The binder covers a helical face of its target, a WXG100 family type VII secretion target from Nocardia, where small and hydrophobic side chains lie among charged ones. The binder is an antibody Fv, numbered sequentially along each chain rather than by an antibody scheme. I label its residues heavy or light, and unlabelled contact partners belong to the target. All structures and binding outcomes here are computed predictions, not assay measurements.

Target: MGDELSISPEKVRAAATRLVSLQATLTAAARDIDTKNTSLYDGWTGSAAESMKQIWQRDFGEMKTFIDELTGLAENLTTVADQVEATDTANSNAITQIQAPGNERDA

Starting design: VH: EVQLVESGGGLVQPGGSLRLSCAASGFTFDLHYMSWVRQAPGKGLEWVSLINPDGGATYYADSVKGRFTISRDNSKNTLYLQMNSLRAEDTAVYYCARIRAPAFNLAMAVWGQGTLVTVSS VL: DIQMTQSPSSLSASVGDRVTITCQASQDIYKLLNWYQQKPGKAPKLLIYDASKLQTGVPSRFSGSGSGTDFTFTISSLQPEDIATYYCQQSYSYRLTFGQGTKVEIK

This is the structural model for those sequences.
């Protein structure tokens, strides 16, 4: 009666899995670009080279910050899914151990 | 609880083979990079191998490349290390480690208790 | 591979002392450096990740700082239970490497 909204642990886990895949892809791309930029700047000097290095260092830092925030979200989604699943299991066990429904709020 | 339990260590002769297993529980195994790290008696930590979440990318220390193979079975929540052509210098405690989620940080947040591999005549 | 050099290799200090360990990378690794504690006969334990972020459940007397190639790990007030070997580890490369370790003892 009062349970009109349901959170599916399976859907929450699927969202966390997609976030982890995206983060892995972004992390690999960022590291690959950083390696190539480091190689590109090897032996290159002057004001243009220094400007490009500074721009990339800023962008790399921003990407790392973004990825750290998404990692936090993925971890939080996994925690929520675990908590929902544990609650569902506990409720199922309590109902199974009781001979007559209606002992709890609704049964 | 989050647990990693290594098994499969033991005594083996030089040139022999051994397969280590790491059973994972208490977390979503297929979301994590996994690693093997070893420690020879009285020595420091030496990274051995790393595998990505779906098993599609693997990385090895030079000391084991070509002889060891990391793999995972995500349906069984198990990490493996196949060790071939074993040498005396491979004698160590082998640890299984879970990496934090990919945030430019490959930190080993959870460790097993280790399994001893002894390579000796 | 990225070489990680720790200093000192061992140290002895009194309870309450400030302890400092340094770690130097053979190339720029940004802040992608982690610190571990290993007590005798036990598996290692993560203390610090991303150079300066404290892992959950780790006491606040532990701290880390640095970026680029030079990193510092500090125990602000050494306790008897801090007898351990400490390791730095870089994670800029997927080919991870550890420092050689620093053994910390109580006088």

Each trial makes one or more replacements in the template, meaning the best design so far.

Trial 1 changes light Lys31, a CDR-L1 residue with no steady target contact, to Asp. This is likely a large improvement. The Asp forms a salt bridge with Lys64, while heavy Phe104 and light Tyr94 pick up contacts elsewhere. Offering a negative charge to a target lysine, in place of another positive one, probably settles the whole interface. Light Asp31 enters the template.

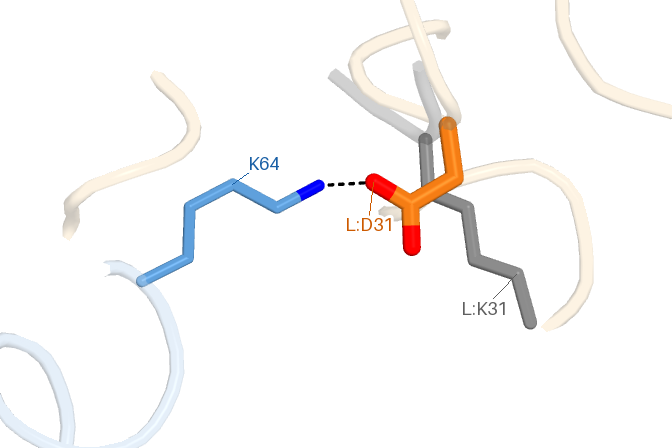
Light Lys31 to Asp beside target Lys64, with the old side chain gray, the new one orange and target residues blue. Each close-up shows one of several predicted models, with close polar atoms joined by dashes; some don't hold up in repeat predictions, and the text doesn't count them.

Trial 2 pairs heavy Thr28 to Ile with light Tyr92 to Phe. The Thr rests against Thr78, and the Tyr hydrogen-bonds to Asp34 and, through its backbone, to Arg31. Following these replacements, the target is predicted to be bound far less well. Ile28 still meets Thr78, but Phe92 cannot hydrogen-bond to Asp34, and some contacts gained in trial 1 vanish. I suspect the missing hydroxyl, though neither change is tested alone.

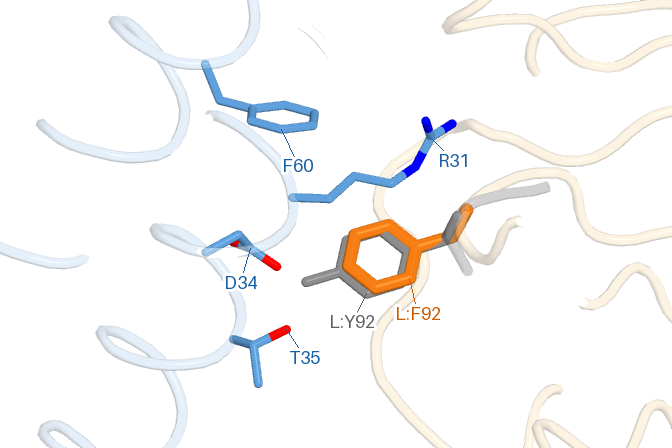
Light Tyr92 to Phe, with target Arg31, Asp34, Thr35 and Phe60.

Trial 3 takes heavy Pro102, which lies against Asp68 from CDR-H3, to Tyr. This sharply weakens predicted affinity. The Tyr reaches Val20 and Thr71, but heavy Leu31 loses Val20 and heavy Thr28 loses Thr78. The bulky ring may crowd out CDR-H1, and the loop also gives up proline's stiffness.

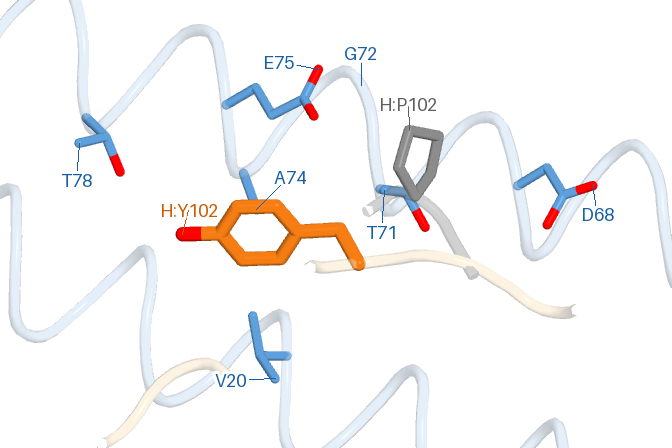
Heavy Pro102 to Tyr, with target residues including Val20, Asp68 and Thr71.

Trial 4 combines heavy Ala101 to Leu with light Asp31 to Gly. The Ala only grazes Thr71 and Glu75, while the Asp pairs with Lys64. The binder is likely much looser than the template, and no reliable pose emerges. Gly cannot make the salt bridge and Leu may be too large, but their effects cannot be separated.

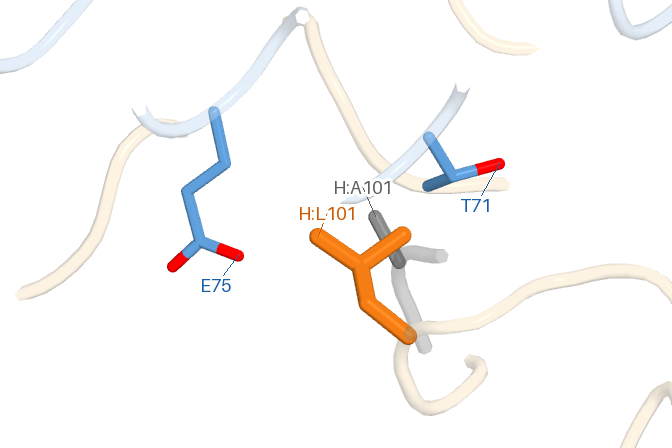
Heavy Ala101 to Leu, with target Thr71 and Glu75.

Trial 5 tries heavy Pro102 to Met and light Tyr30 to Gln. The Pro touches Asp68, and the Tyr, in CDR-L1, hydrogen-bonds to Asp34 while leaning on it and on Phe60. The predicted verdict is strongly detrimental. Most of these contacts survive, although Gln30 no longer packs against Asp34 and light Tyr94 loses a hydrogen bond to Arg31. Trading rigid rings for flexible chains could be costly at either site.

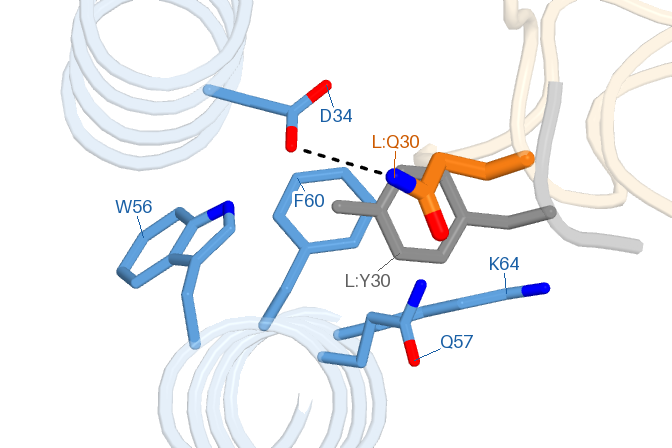
Light Tyr30 to Gln, with target residues including Asp34 and Phe60.

Trial 6 changes both heavy Phe104 and light Tyr94 to Ile. The Phe, in CDR-H3, nestles among Thr27, Ala30, Arg31, Phe60, Lys64 and Ile67, and the Tyr, in CDR-L3, covers Thr27, Ala28 and Arg31. The pair is likely a major setback, leaving the model unable to place the binder confidently. A short, branched side chain probably cannot fill in for a broad ring at one or both sites.

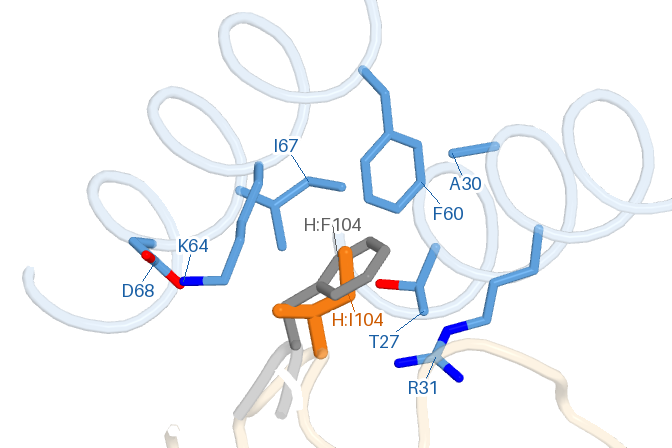
Heavy Phe104 to Ile, with target residues including Thr27, Phe60 and Ile67.

Trial 7 changes light Tyr30, the partner of Asp34 and Phe60, to Leu. The target is expected to be bound much more weakly, and the pose becomes uncertain. Leu offers neither a hydrogen bond donor for Asp34 nor a ring for Phe60, so being hydrophobic is apparently not enough.

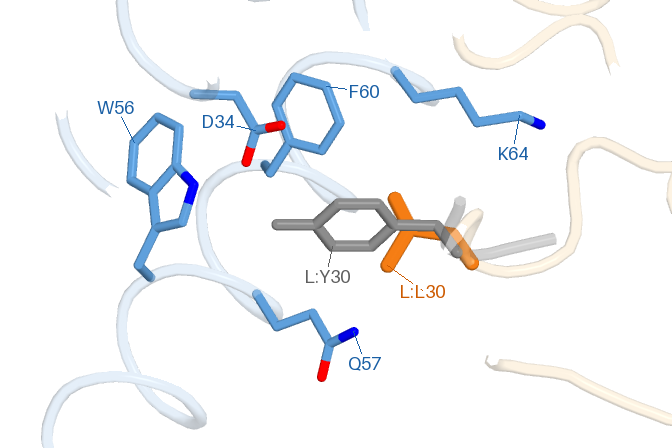
Light Tyr30 to Leu, with target residues including Asp34 and Phe60.

Trial 8 joins heavy Pro53 to Met with light Tyr94 to His. The Pro sits on Val20 from CDR-H2, and the Tyr spans Thr27, Ala28 and Arg31. Modelled affinity drops steeply. Met53 shifts to Ala24, His94 keeps only its packing on Arg31, and CDR-H3 loses contacts with Asp68. A reshaped CDR-H2 or the smaller, more polar ring could be responsible.

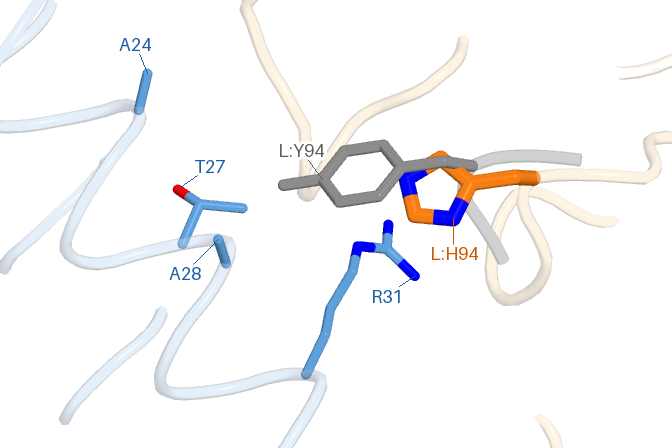
Light Tyr94 to His, with target Ala24, Thr27, Ala28 and Arg31.

Trial 9 turns heavy Ala101, just brushing Thr71 and Glu75, into Ser. The binder is likely looser than the template. Ser gains a hydrogen bond to Glu75, so the contacts do not explain the loss. Perhaps the bond fails to repay the cost of stripping water from its partners.

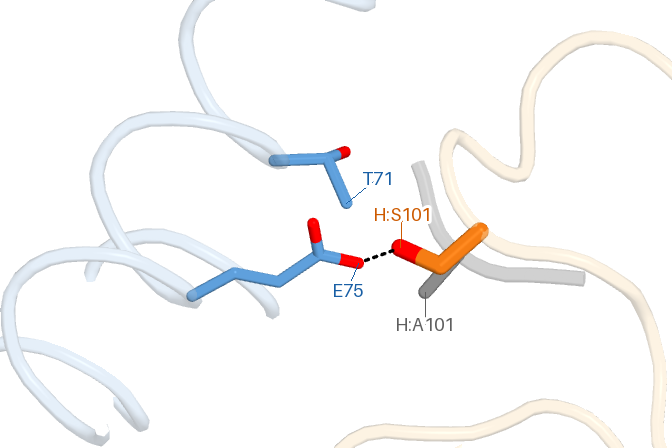
Heavy Ala101 to Ser, with target Thr71 and Glu75.

Trial 10 makes heavy Asp30 to Asn and heavy Ala103 to Pro. The Asp skims Thr17, and the Ala lightly touches Gln23, Asp68 and Thr71. The pair comes out as beneficial in the prediction. Asn30 hydrogen-bonds to Thr17, Pro103 packs against Gln23 and heavy Tyr33 meets Ala24, although heavy Thr28 leaves Thr78 and light Tyr94 loses its hydrogen bond to Arg31. The neutral amide, a stiffer CDR-H3 or both may help, and both replacements join the template.

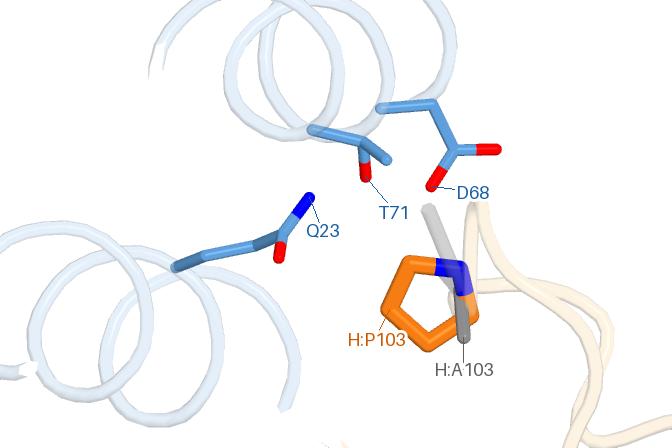
Heavy Ala103 to Pro, with target Gln23, Asp68 and Thr71.

Trial 11 changes light Tyr30, now touching Gln57 as well as Asp34 and Phe60, to Phe. This is likely a severe setback, with no dependable pose. Only the hydroxyl is removed, which points to the Asp34 hydrogen bond. That fits the earlier variants, since Leu also loses the pose while Gln keeps both bond and pose.

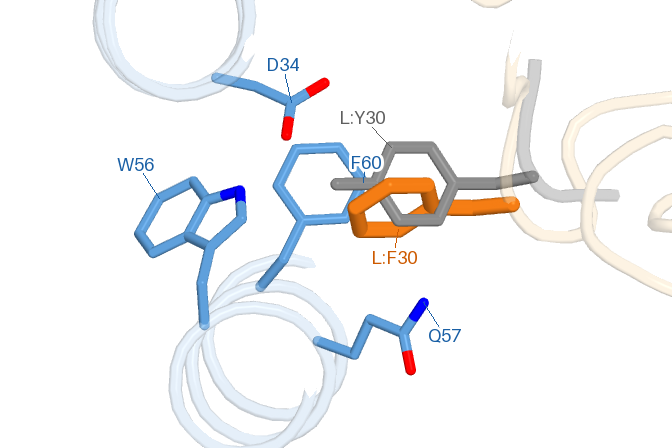
Light Tyr30 to Phe, with target Asp34, Trp56, Gln57 and Phe60.

Trial 12 takes light Ser91, whose backbone in CDR-L3 hydrogen-bonds to Arg31, to Phe. With this replacement, the target should be bound far worse, as the model finds no convincing arrangement. Phe has the same backbone atoms, so I infer that its bulk disrupts the fit around Arg31.

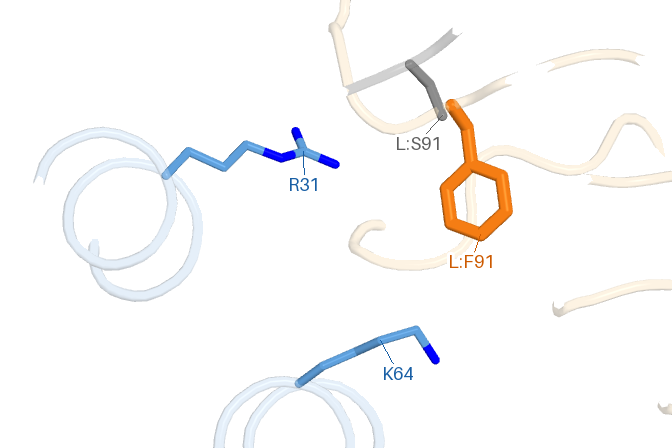
Light Ser91 to Phe, with target Arg31 and Lys64.

Trial 13 changes heavy Asn52, a CDR-H2 residue in slight contact with Ala24, to Leu. Predicted affinity stays about as it is. Leu packs against Ala24, heavy Tyr33 hydrogen-bonds to Gln23, and the Thr71 contact passes from heavy Pro102 to Pro103. These small shifts seem to add little overall, and the template keeps Asn.

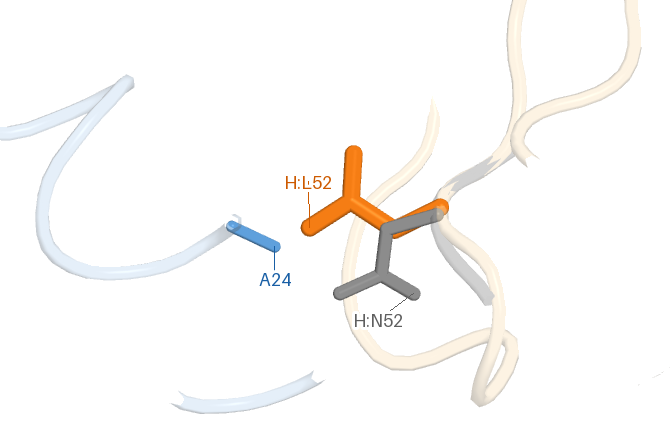
Heavy Asn52 to Leu, with target Ala24.

Trial 14 tests light Tyr94 to Ile alone. The Tyr lies across Thr27, Ala28 and Arg31 and hydrogen-bonds to the Ala28 backbone. The binder is likely looser than the template. Ile hardly reaches Arg31, and although heavy Leu106 now packs there, hydrogen bonds to Thr17 and Thr35 disappear elsewhere. Ile probably covers too little surface. The pose survives, hinting that the heavy Phe104 replacement contributed to the collapse in trial 6, albeit on an earlier template.

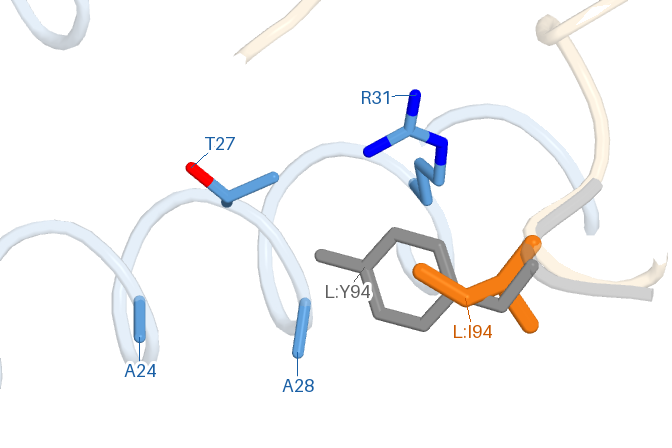
Light Tyr94 to Ile, with target Ala24, Thr27, Ala28 and Arg31.

Trial 15 combines heavy Phe104 to Met with light Leu32 to Gln. The Phe fills its site between Thr27, Phe60 and Ile67, and the Leu lies against Lys64. The computed verdict is heavily detrimental, with no trustworthy pose. Met lacks the flat ring and Gln is polar where Leu was greasy, so either could undo the packing around Lys64.

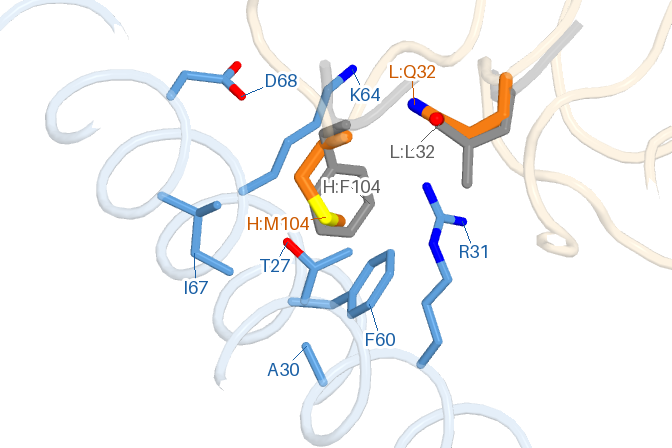
Heavy Phe104 to Met and light Leu32 to Gln, with target residues including Phe60, Lys64 and Ile67.

Trial 16 changes heavy Pro53, resting on Val20, to Ile. This is likely a large setback. Ile still touches Val20, but despite some new contacts, hydrogen bonds are lost from heavy Asn30 to Thr17, heavy Asp54 to Ser21 and the heavy Phe104 backbone to Asp68. Light Asp50 also ends up near the like-charged Asp68. Proline probably holds CDR-H2 in a shape that aligns its neighbours, which would also fit the Met result.

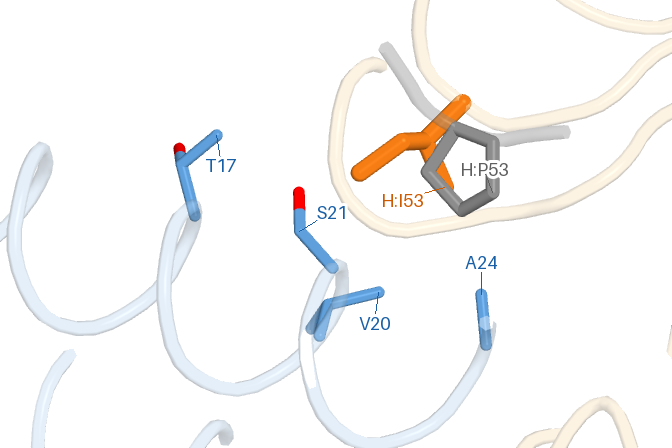
Heavy Pro53 to Ile, with target Thr17, Val20, Ser21 and Ala24.

Trial 17 changes light Tyr94, which covers Thr27, Ala28 and Arg31 and hydrogen-bonds to the Ala28 backbone, to Phe. The target is predicted to be bound better than by the template. Phe keeps the packing without the hydrogen bond. Taken with Ile and His, this suggests that the site wants a broad hydrophobic ring, and that the hydroxyl may cost more to bury than it returns. Phe94 is kept.

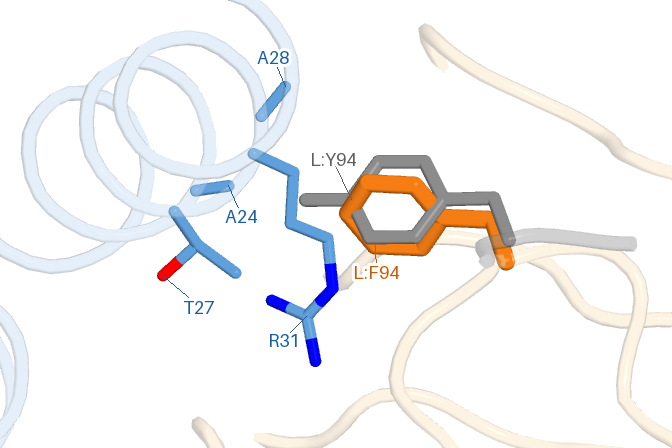
Light Tyr94 to Phe, with target Ala24, Thr27, Ala28 and Arg31.

That makes the trial 17 design the overall best, carrying heavy Asn30 and Pro103 with light Asp31 and Phe94. It has a confidently modelled interface and is predicted to bind far better than the start.

Final design: VH: EVQLVESGGGLVQPGGSLRLSCAASGFTFNLHYMSWVRQAPGKGLEWVSLINPDGGATYYADSVKGRFTISRDNSKNTLYLQMNSLRAEDTAVYYCARIRAPPFNLAMAVWGQGTLVTVSS VL: DIQMTQSPSSLSASVGDRVTITCQASQDIYDLLNWYQQKPGKAPKLLIYDASKLQTGVPSRFSGSGSGTDFTFTISSLQPEDIATYYCQQSYSFRLTFGQGTKVEIK

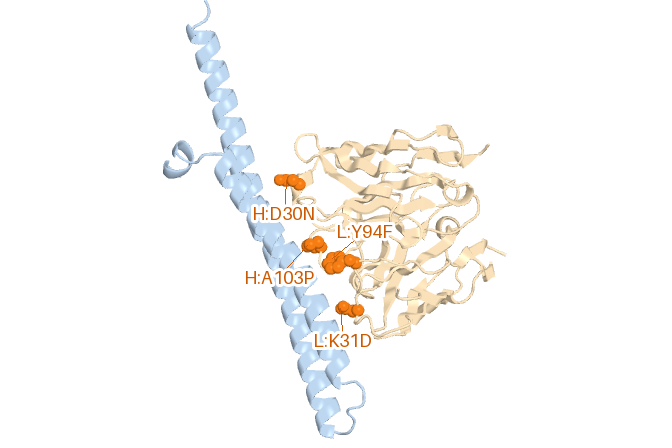
The whole final complex, with the target pale blue, the binder pale orange and side chains that differ from the start as orange spheres.

For this target, the predictions favor aromatic packing with well-placed polar partners. Heavy Phe104 sits centrally against Thr27, Phe60 and Ile67, though it is only ever replaced alongside another residue, and light Phe94 covers Thr27, Ala28 and Arg31. Lys64 suits nearby acids, here light Asp31 and Asp50, with light Leu32 packed against it. Asp34 appears to need the hydroxyl of light Tyr30, and possibly that of light Tyr92. Prolines are favored at heavy 53 and 102, as is the combination of heavy Asn30 and Pro103.

The predictions argue against a positive charge at light 31, bulk at light 91 or heavy 102, Ser at heavy 101, and aliphatic substitutes for the interface rings. They also favor judging each hydroxyl by its surroundings, since Tyr to Phe improves modelled binding at light 94 and greatly weakens it at light 30.